Designing a minibinder against a NifU N-terminal domain protein

The target is the NIF system FeS cluster assembly NifU N-terminal domain-containing protein from the Microgenomates group.

Target sequence: MNDPLYREIILEHWQNPKNYGVIKGASVDITETNPICGDEMRITAKIKNKKISEIGFVSNGCAVSKAAMSVLTQMVKDMGVEEFEKMKPEKFLKTFGAVFSPARVKCALLGFSTLKKALKS

Starting binder sequence: MTEEEIVAWLYREMLKIKDKKRIEKLVSEVANSISLENFRRLLLVVLIQKREVRNDKKLKGTEEYRKKIKHFDIMIAVLLKVLYRKN

Modelled complex:
Amino acid sequence: MNDPLYREIILEHWQNPKNYGVIKGASVDITETNPICGDEMRITAKIKNKKISEIGFVSNGCAVSKAAMSVLTQMVKDMGVEEFEKMKPEKFLKTFGAVFSPARVKCALLGFSTLKKALKS
Amino acid sequence: MTEEEIVAWLYREMLKIKDKKRIEKLVSEVANSISLENFRRLLLVVLIQKREVRNDKKLKGTEEYRKKIKHFDIMIAVLLKVLYRKN
């Protein structure tokens, strides 16, 4: 499905990713790969007062994974860790308004699942 | 006011407000009066307007450009959070 909002979100966040980069002095620093396609993502973050006060990422992955992580960082910056732990992957995916193939679901959720793993207490 | 009038009003007010927390408060005050579909349309308009600023040859390299891009980024971040909650 070629939803205009999906296209604009992906293009904007792939070409001009928000929060791209490594956070110096981060208390969270995790790298995960998608072993099927080799996409790799490193997430760094600082937690202050139980909130995600700073977050950054670097990626060599596909446009979908990079754009989705860029979107996620905008949603979770300054969010409480407990609130992020309650976020649902299917609700996050609905933001894009697209129907994802199974392979694209894994790309779109690489950053989400990586951050979930990193903040698991 | 019709929903479309509320959306147009919201867009214009967000352009006037520079503080993220004030934009968040404004959006939250009208969030229940705007459908999910019209929030999605609002986000689309904001993304398209940001792209038009990015492509404006007269603005590139200026402080005005940097301020406008930052302002649209704030609006996008707020709208993305609202869309998640409404999904």

All structures and binding effects described here come from computation, not measurement.

1. If the starting binder, our first parent, undergoes L43->F and R51->E, its complex with the target is predicted to form far less readily. In the parent's third helix, L43 rests against target L5 and R51 forms a salt bridge with target E8. The variant cannot be placed reliably on the target, so its contacts are unknown. Charge repulsion at 51 and crowding at 43 are both plausible causes.

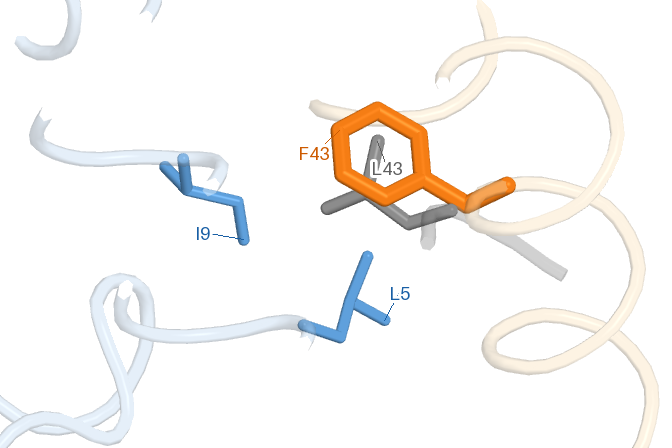
Binder edit L43->F beside target L5 and I9, with the old side chain gray, the new one orange and target residues blue. Here and below, any dashes link polar atoms that lie close in one sampled model; the text goes by what most predictions agree on, which may be fewer bonds.

2. If we introduce Y84->H, we can expect looser binding. From the binder's fourth helix, Y84 lies against target M75, M87, K91 and F92 and hydrogen-bonds to the backbone of K88. Histidine loses F92 and that bond, while binder N87 loses its hydrogen bond to target T95. The smaller, more polar ring probably fills this largely hydrophobic site less well.

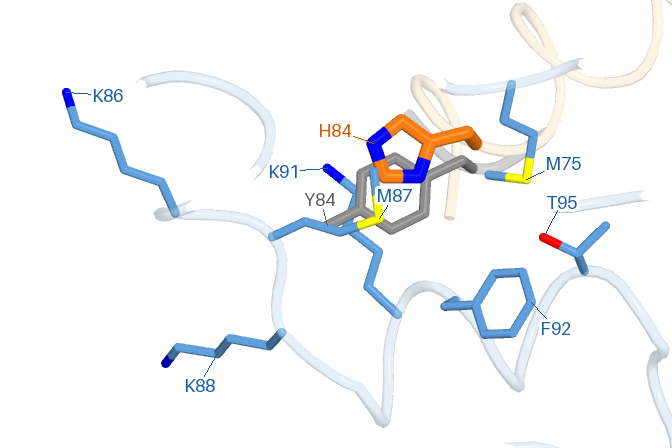
Binder edit Y84->H with target M75, M87, K88, K91 and F92.

3. Comparing I76->R with the parent, the predicted advantage goes to the parent. I76, in the binder's fourth helix, only grazes target H13 and Q74. Arginine lies against H13, hydrogen-bonds to Q74 and forms a salt bridge with target E12. These gains do not explain the result, although stripping water from a charged group can cost more than its new bonds repay.

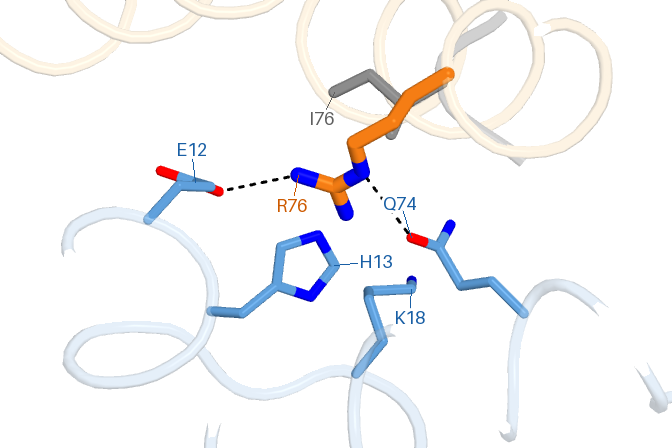
Binder edit I76->R with target E12, H13, K18 and Q74.

4. If you make R51->L and D73->Q, predicted binding drops sharply. Leucine cannot keep the salt bridge to target E8, and glutamine, in the fourth helix, gives up the one to target K18. Binder I48 also loses touch with target E8. Removing charge pairs from both helices is a likely cause, but the share of each edit is unknown.

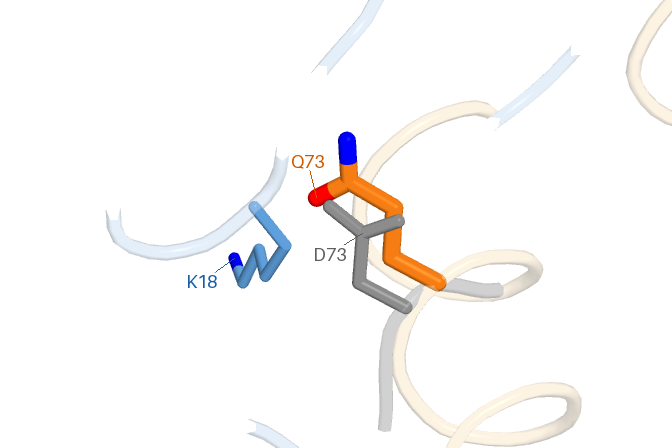
Binder edit D73->Q with target K18.

5. If the binder undergoes R54->P and D73->S, the complex is expected to form about as readily, and the parent is retained. Proline in the third helix gives up the salt bridge to target E12 and the contact with N16, while serine only brushes target E12 and K18. Either the lost bridges matter little, or relieving the repulsion between binder D73 and target E12 helps offset them.

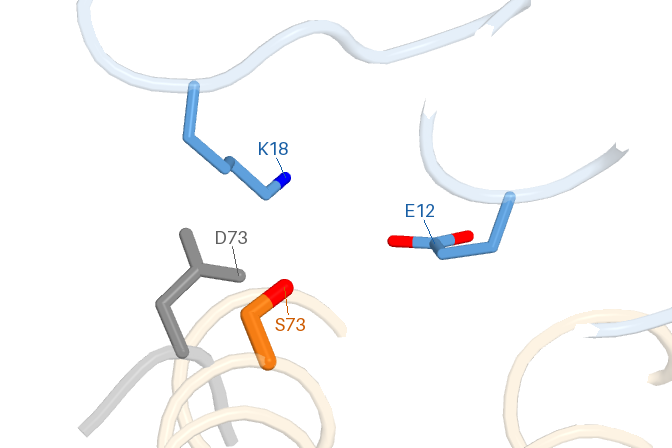
Binder edit D73->S with target E12 and K18.

6. If we introduce R40->Y and D73->T, the prediction is much looser binding. R40, in the binder's third helix, pairs with target D3, touches L5 and hydrogen-bonds to the backbone of K94 and T95. Tyrosine keeps L5 and the K94 bond and reaches G97, but loses the other links. Threonine meets target K18 without a complementary charge. The missing salt bridges may account for the decline.

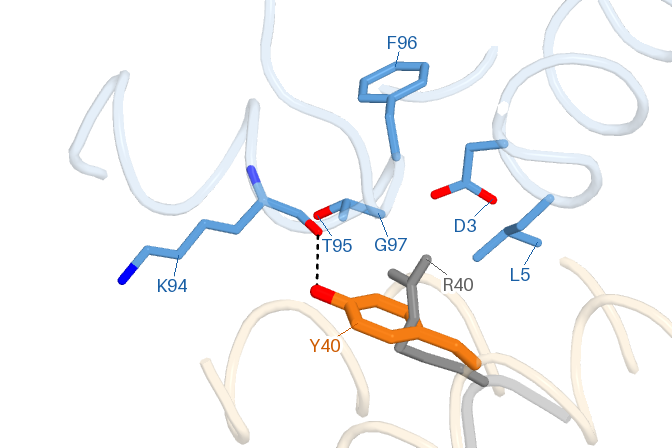
Binder edit R40->Y with target D3, L5, K94, T95 and G97.

7. D56->N against the parent is roughly a tie in predicted binding, so the edit is not kept. Neither side chain at this binder loop position makes lasting contact with the target. Binder L80 loses touch with target M75, which suggests that this contact alone counts for little.

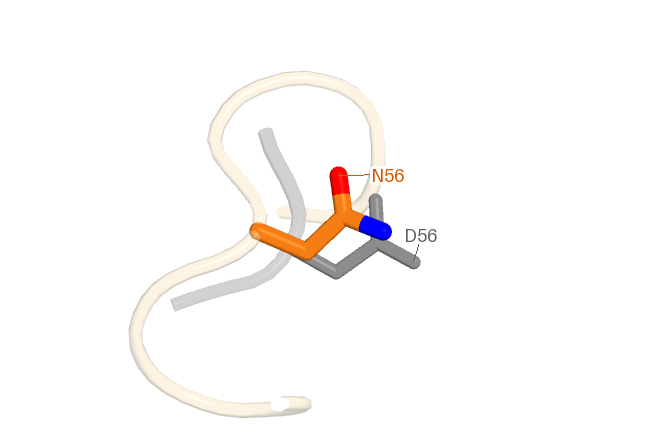
Binder edit D56->N, with no target residue near enough to draw.

8. If you make L80->Y, predicted binding goes up, and this variant becomes the parent. Leucine in the fourth helix touches target V71, Q74 and M75. Tyrosine keeps these, extends to target I9, H13 and T95, and hydrogen-bonds to H13. A broad ring with a polar tip seems to suit this mixed surface, outweighing the lost hydrogen bond between binder N87 and target T95.

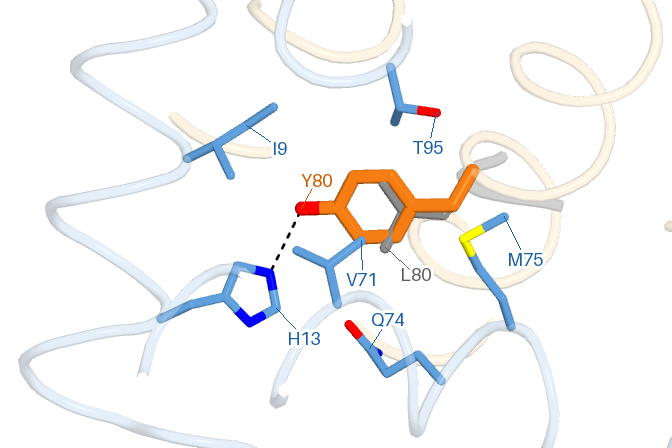
Binder edit L80->Y with target I9, H13, V71, Q74, M75 and T95.

9. If the new parent undergoes R51->Q, the complex is predicted to form less readily. The salt bridge to target E8 disappears, and glutamine only skims target E12 and Q15. Binder I48 and Y84 also lose contact with target E8 and M75, respectively. This lone edit shows that R51 matters, probably through its charge and reach.

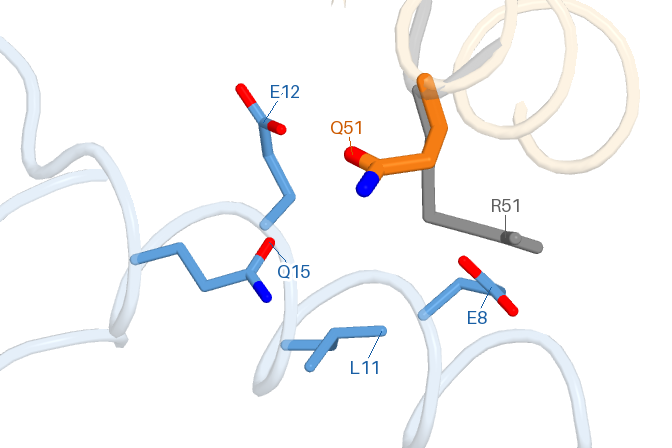
Binder edit R51->Q with target E8, L11, E12 and Q15.

10. If we introduce R51->E and N87->T, we can expect far looser binding. Glutamate replaces the bridge to target E8 with a like charge near target E12. At the binder's C-terminus, threonine still touches target K94 but loses K91, including the backbone hydrogen bond. Reversing the charge at 51 plausibly costs more than neutralizing it, though the second edit may contribute.

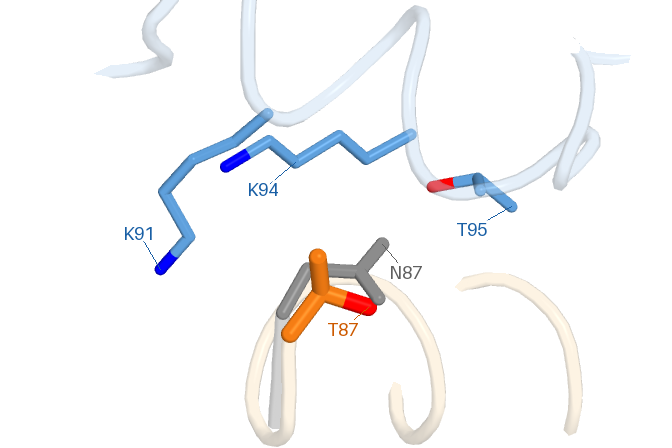
Binder edit N87->T with target K91, K94 and T95.

11. Set against the parent, A77->T with Y80->L comes out about even in predicted binding, and the parent stays. Of the tyrosine's target partners, leucine keeps only V71. Threonine, a helical turn away, hydrogen-bonds to target Q74, which alanine scarcely reaches, and binder R40, L83 and N87 gain contacts with target T95. These gains may compensate for the missing ring.

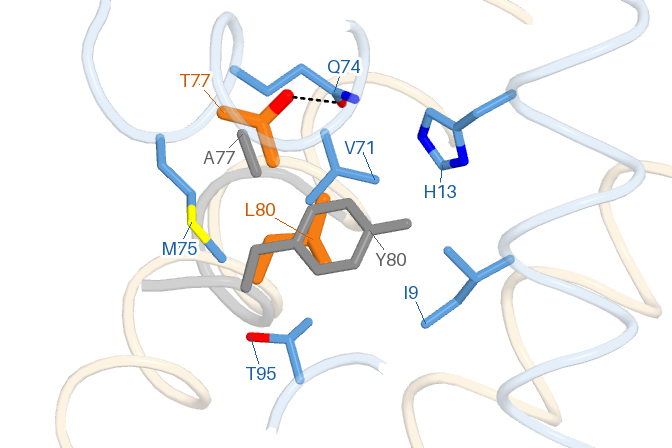
Binder edits Y80->L and A77->T with target I9, H13, V71, Q74, M75 and T95.

12. If you make K50->H and Y80->N, computed binding falls steeply. The edits remove the third-helix lysine that pairs with target E12 and the ring that spans target I9, H13, V71 and M75. No dependable arrangement of the complex emerges, so we can only infer that shorter, largely uncharged side chains cannot replace both at once.

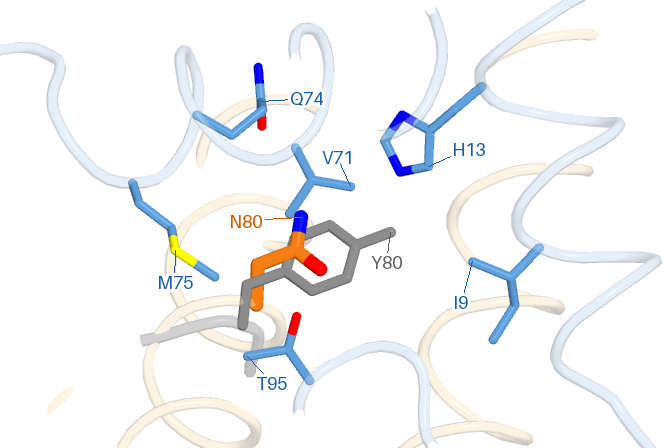
Binder edit Y80->N with target I9, H13, V71 and M75.

13. If the binder undergoes L43->M and R54->A, the complex is expected to form less readily. Methionine still touches target L5, whereas alanine gives up the salt bridge to target E12 and the hydrogen bond to N16. Binder D73 also parts from target K18. Those losses may matter, but variant 5 tolerates losing R54, so the methionine could be responsible too.

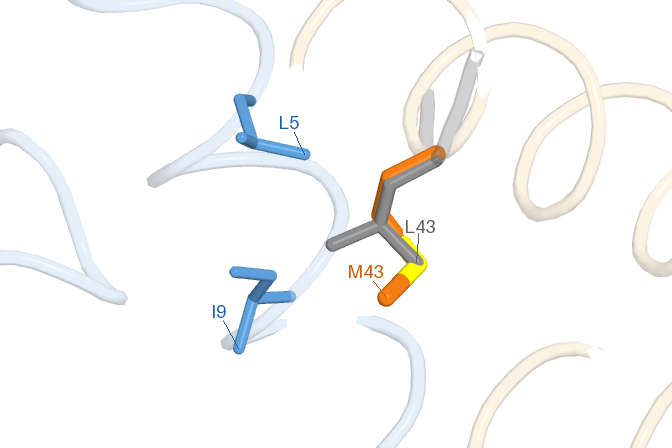
Binder edit L43->M with target L5 and I9.

14. If we introduce R40->L, the modelled result is much looser binding. Leucine preserves the contact with target L5 but cannot pair with D3. Farther away, binder R54, D73 and Y80 lose packing against target N16, K18 and I9, respectively, though a few other contacts appear. Together with variant 6, this suggests that the D3 salt bridge helps seat the binder.

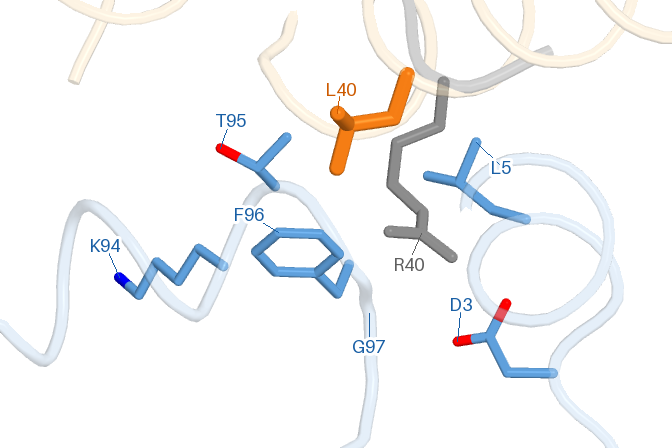
Binder edit R40->L with target D3, L5, K94 and T95.

15. Comparing I76->S plus N87->Q with the parent, the predicted advantage goes to the variant, which becomes the parent. Serine, like isoleucine, only grazes target Q74. Glutamine stays against target K91 and K94 but lacks the backbone hydrogen bond to K91. The contacts do not explain the gain, and neither edit can be credited alone.

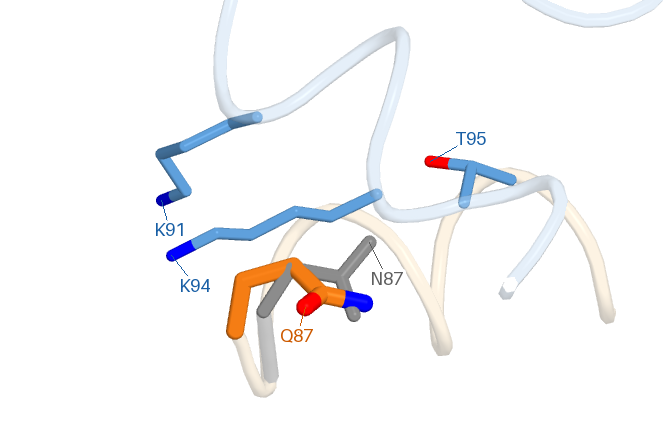
Binder edit N87->Q with target K91, K94 and T95.

16. If you make S76->R and Q87->E, predicted binding goes down markedly. Arginine again bonds to target E12 and Q74, as in variant 3. Glutamate might seem a match for target K91 and K94, yet it hardly reaches the first and loses the second. Binder R40 also loses its bridge to target D3, which may be part of the cost.

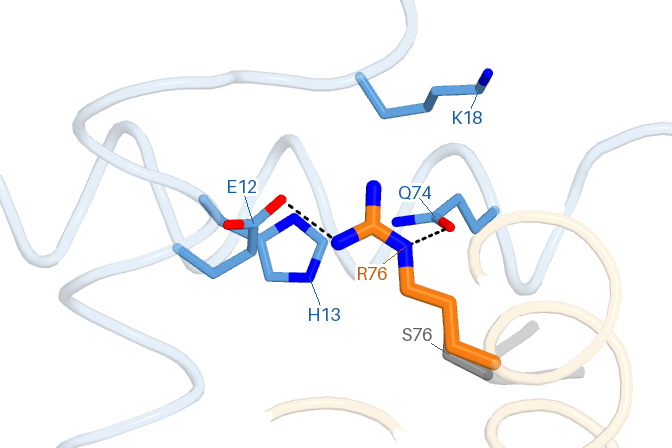
Binder edit S76->R with target E12, H13, K18 and Q74.

17. If the binder undergoes L44->Q and R54->K, the complex is predicted to form less readily. L44, in the binder's third helix, nestles against target P4, L5 and E8, where glutamine makes only glancing contact. Lysine keeps the bridge to target E12 and still touches N16, but without the hydrogen bond. Lost hydrophobic packing, that missing bond or both could be the cause.

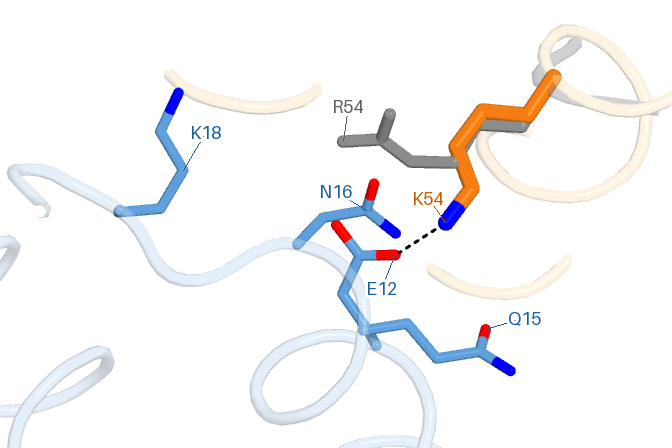
Binder edit R54->K with target E12, Q15, N16 and K18.

18. If we introduce L43->Y, we can expect much looser binding. The new ring keeps target L5 and reaches I9. Meanwhile binder Y80 loses target I9 and its hydrogen bond to H13, and meets target F92 and T95 instead. Extra bulk at 43 appears to push Y80 out of its favored position.

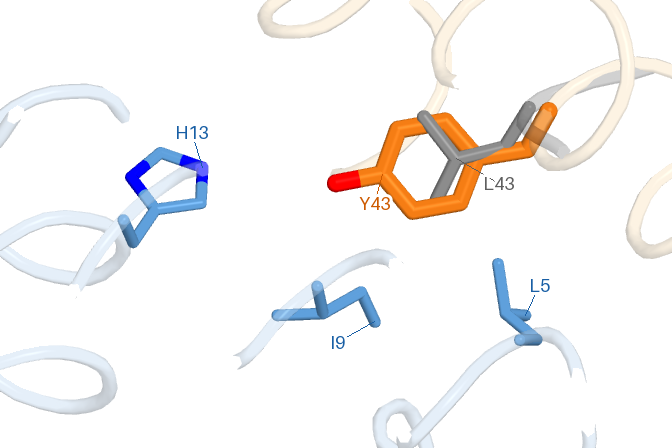
Binder edit L43->Y with target L5, I9 and H13.

19. When D73->N with Y80->F is weighed against the parent, predicted binding favors the parent. Asparagine keeps the contact with target K18 and the backbone hydrogen bond to Q74 while removing a like charge near E12. Phenylalanine keeps target I9, V71 and M75 and adds T95, but loses H13 entirely. This points to the tyrosine hydroxyl, although the paired edits do not isolate it.

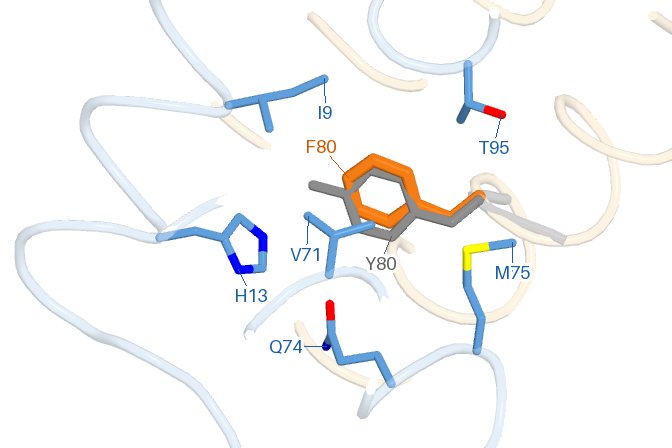
Binder edit Y80->F with target I9, H13, V71, M75 and T95.

The best design overall is variant 15, which carries I76->S, L80->Y and N87->Q. It is predicted to bind far better than the starting binder, and its interface is modelled with confidence.

Final binder sequence: MTEEEIVAWLYREMLKIKDKKRIEKLVSEVANSISLENFRRLLLVVLIQKREVRNDKKLKGTEEYRKKIKHFDIMSAVLYKVLYRKQ

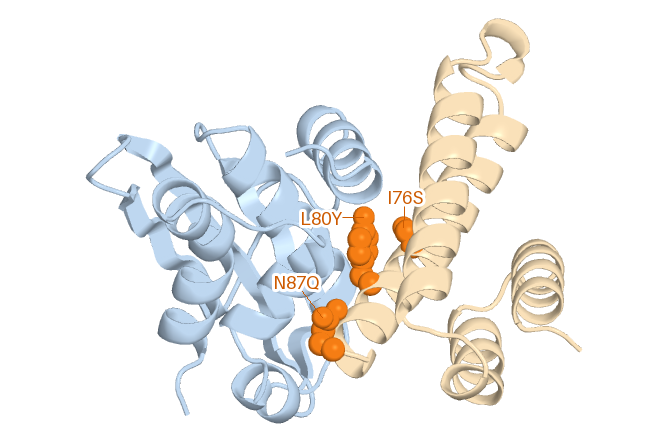
The final complex, with the target pale blue, the binder pale orange and side chains that differ from the start as orange spheres.

Against this target, the predictions favor a third helix that offers long, positive side chains to an acidic stretch. Binder R40, facing target D3, and R51, facing E8, have the clearest support. Binder K50 and R54 both pair with target E12, but neither is tested alone, and R54 is dispensable in one combination. Among these charges, leucines at binder positions 43 and 44 suit the nonpolar patch around target L5.

On the fourth helix, the predictions favor tyrosines that combine packing with a hydrogen bond. Binder Y80 covers target I9, V71 and M75 and bonds to H13, although leucine there does about as well when accompanied by binder T77. Binder Y84 fills the site around target M87 and F92 and bonds to the K88 backbone. Serine at 76 and glutamine at 87 are favored as a pair.

The predictions argue against neutralizing binder position 40 or 51, reversing the charge at 51, placing an aromatic ring at 43, or shrinking the ring at 84. They also disfavor arginine at 76, despite the extra bonds it makes.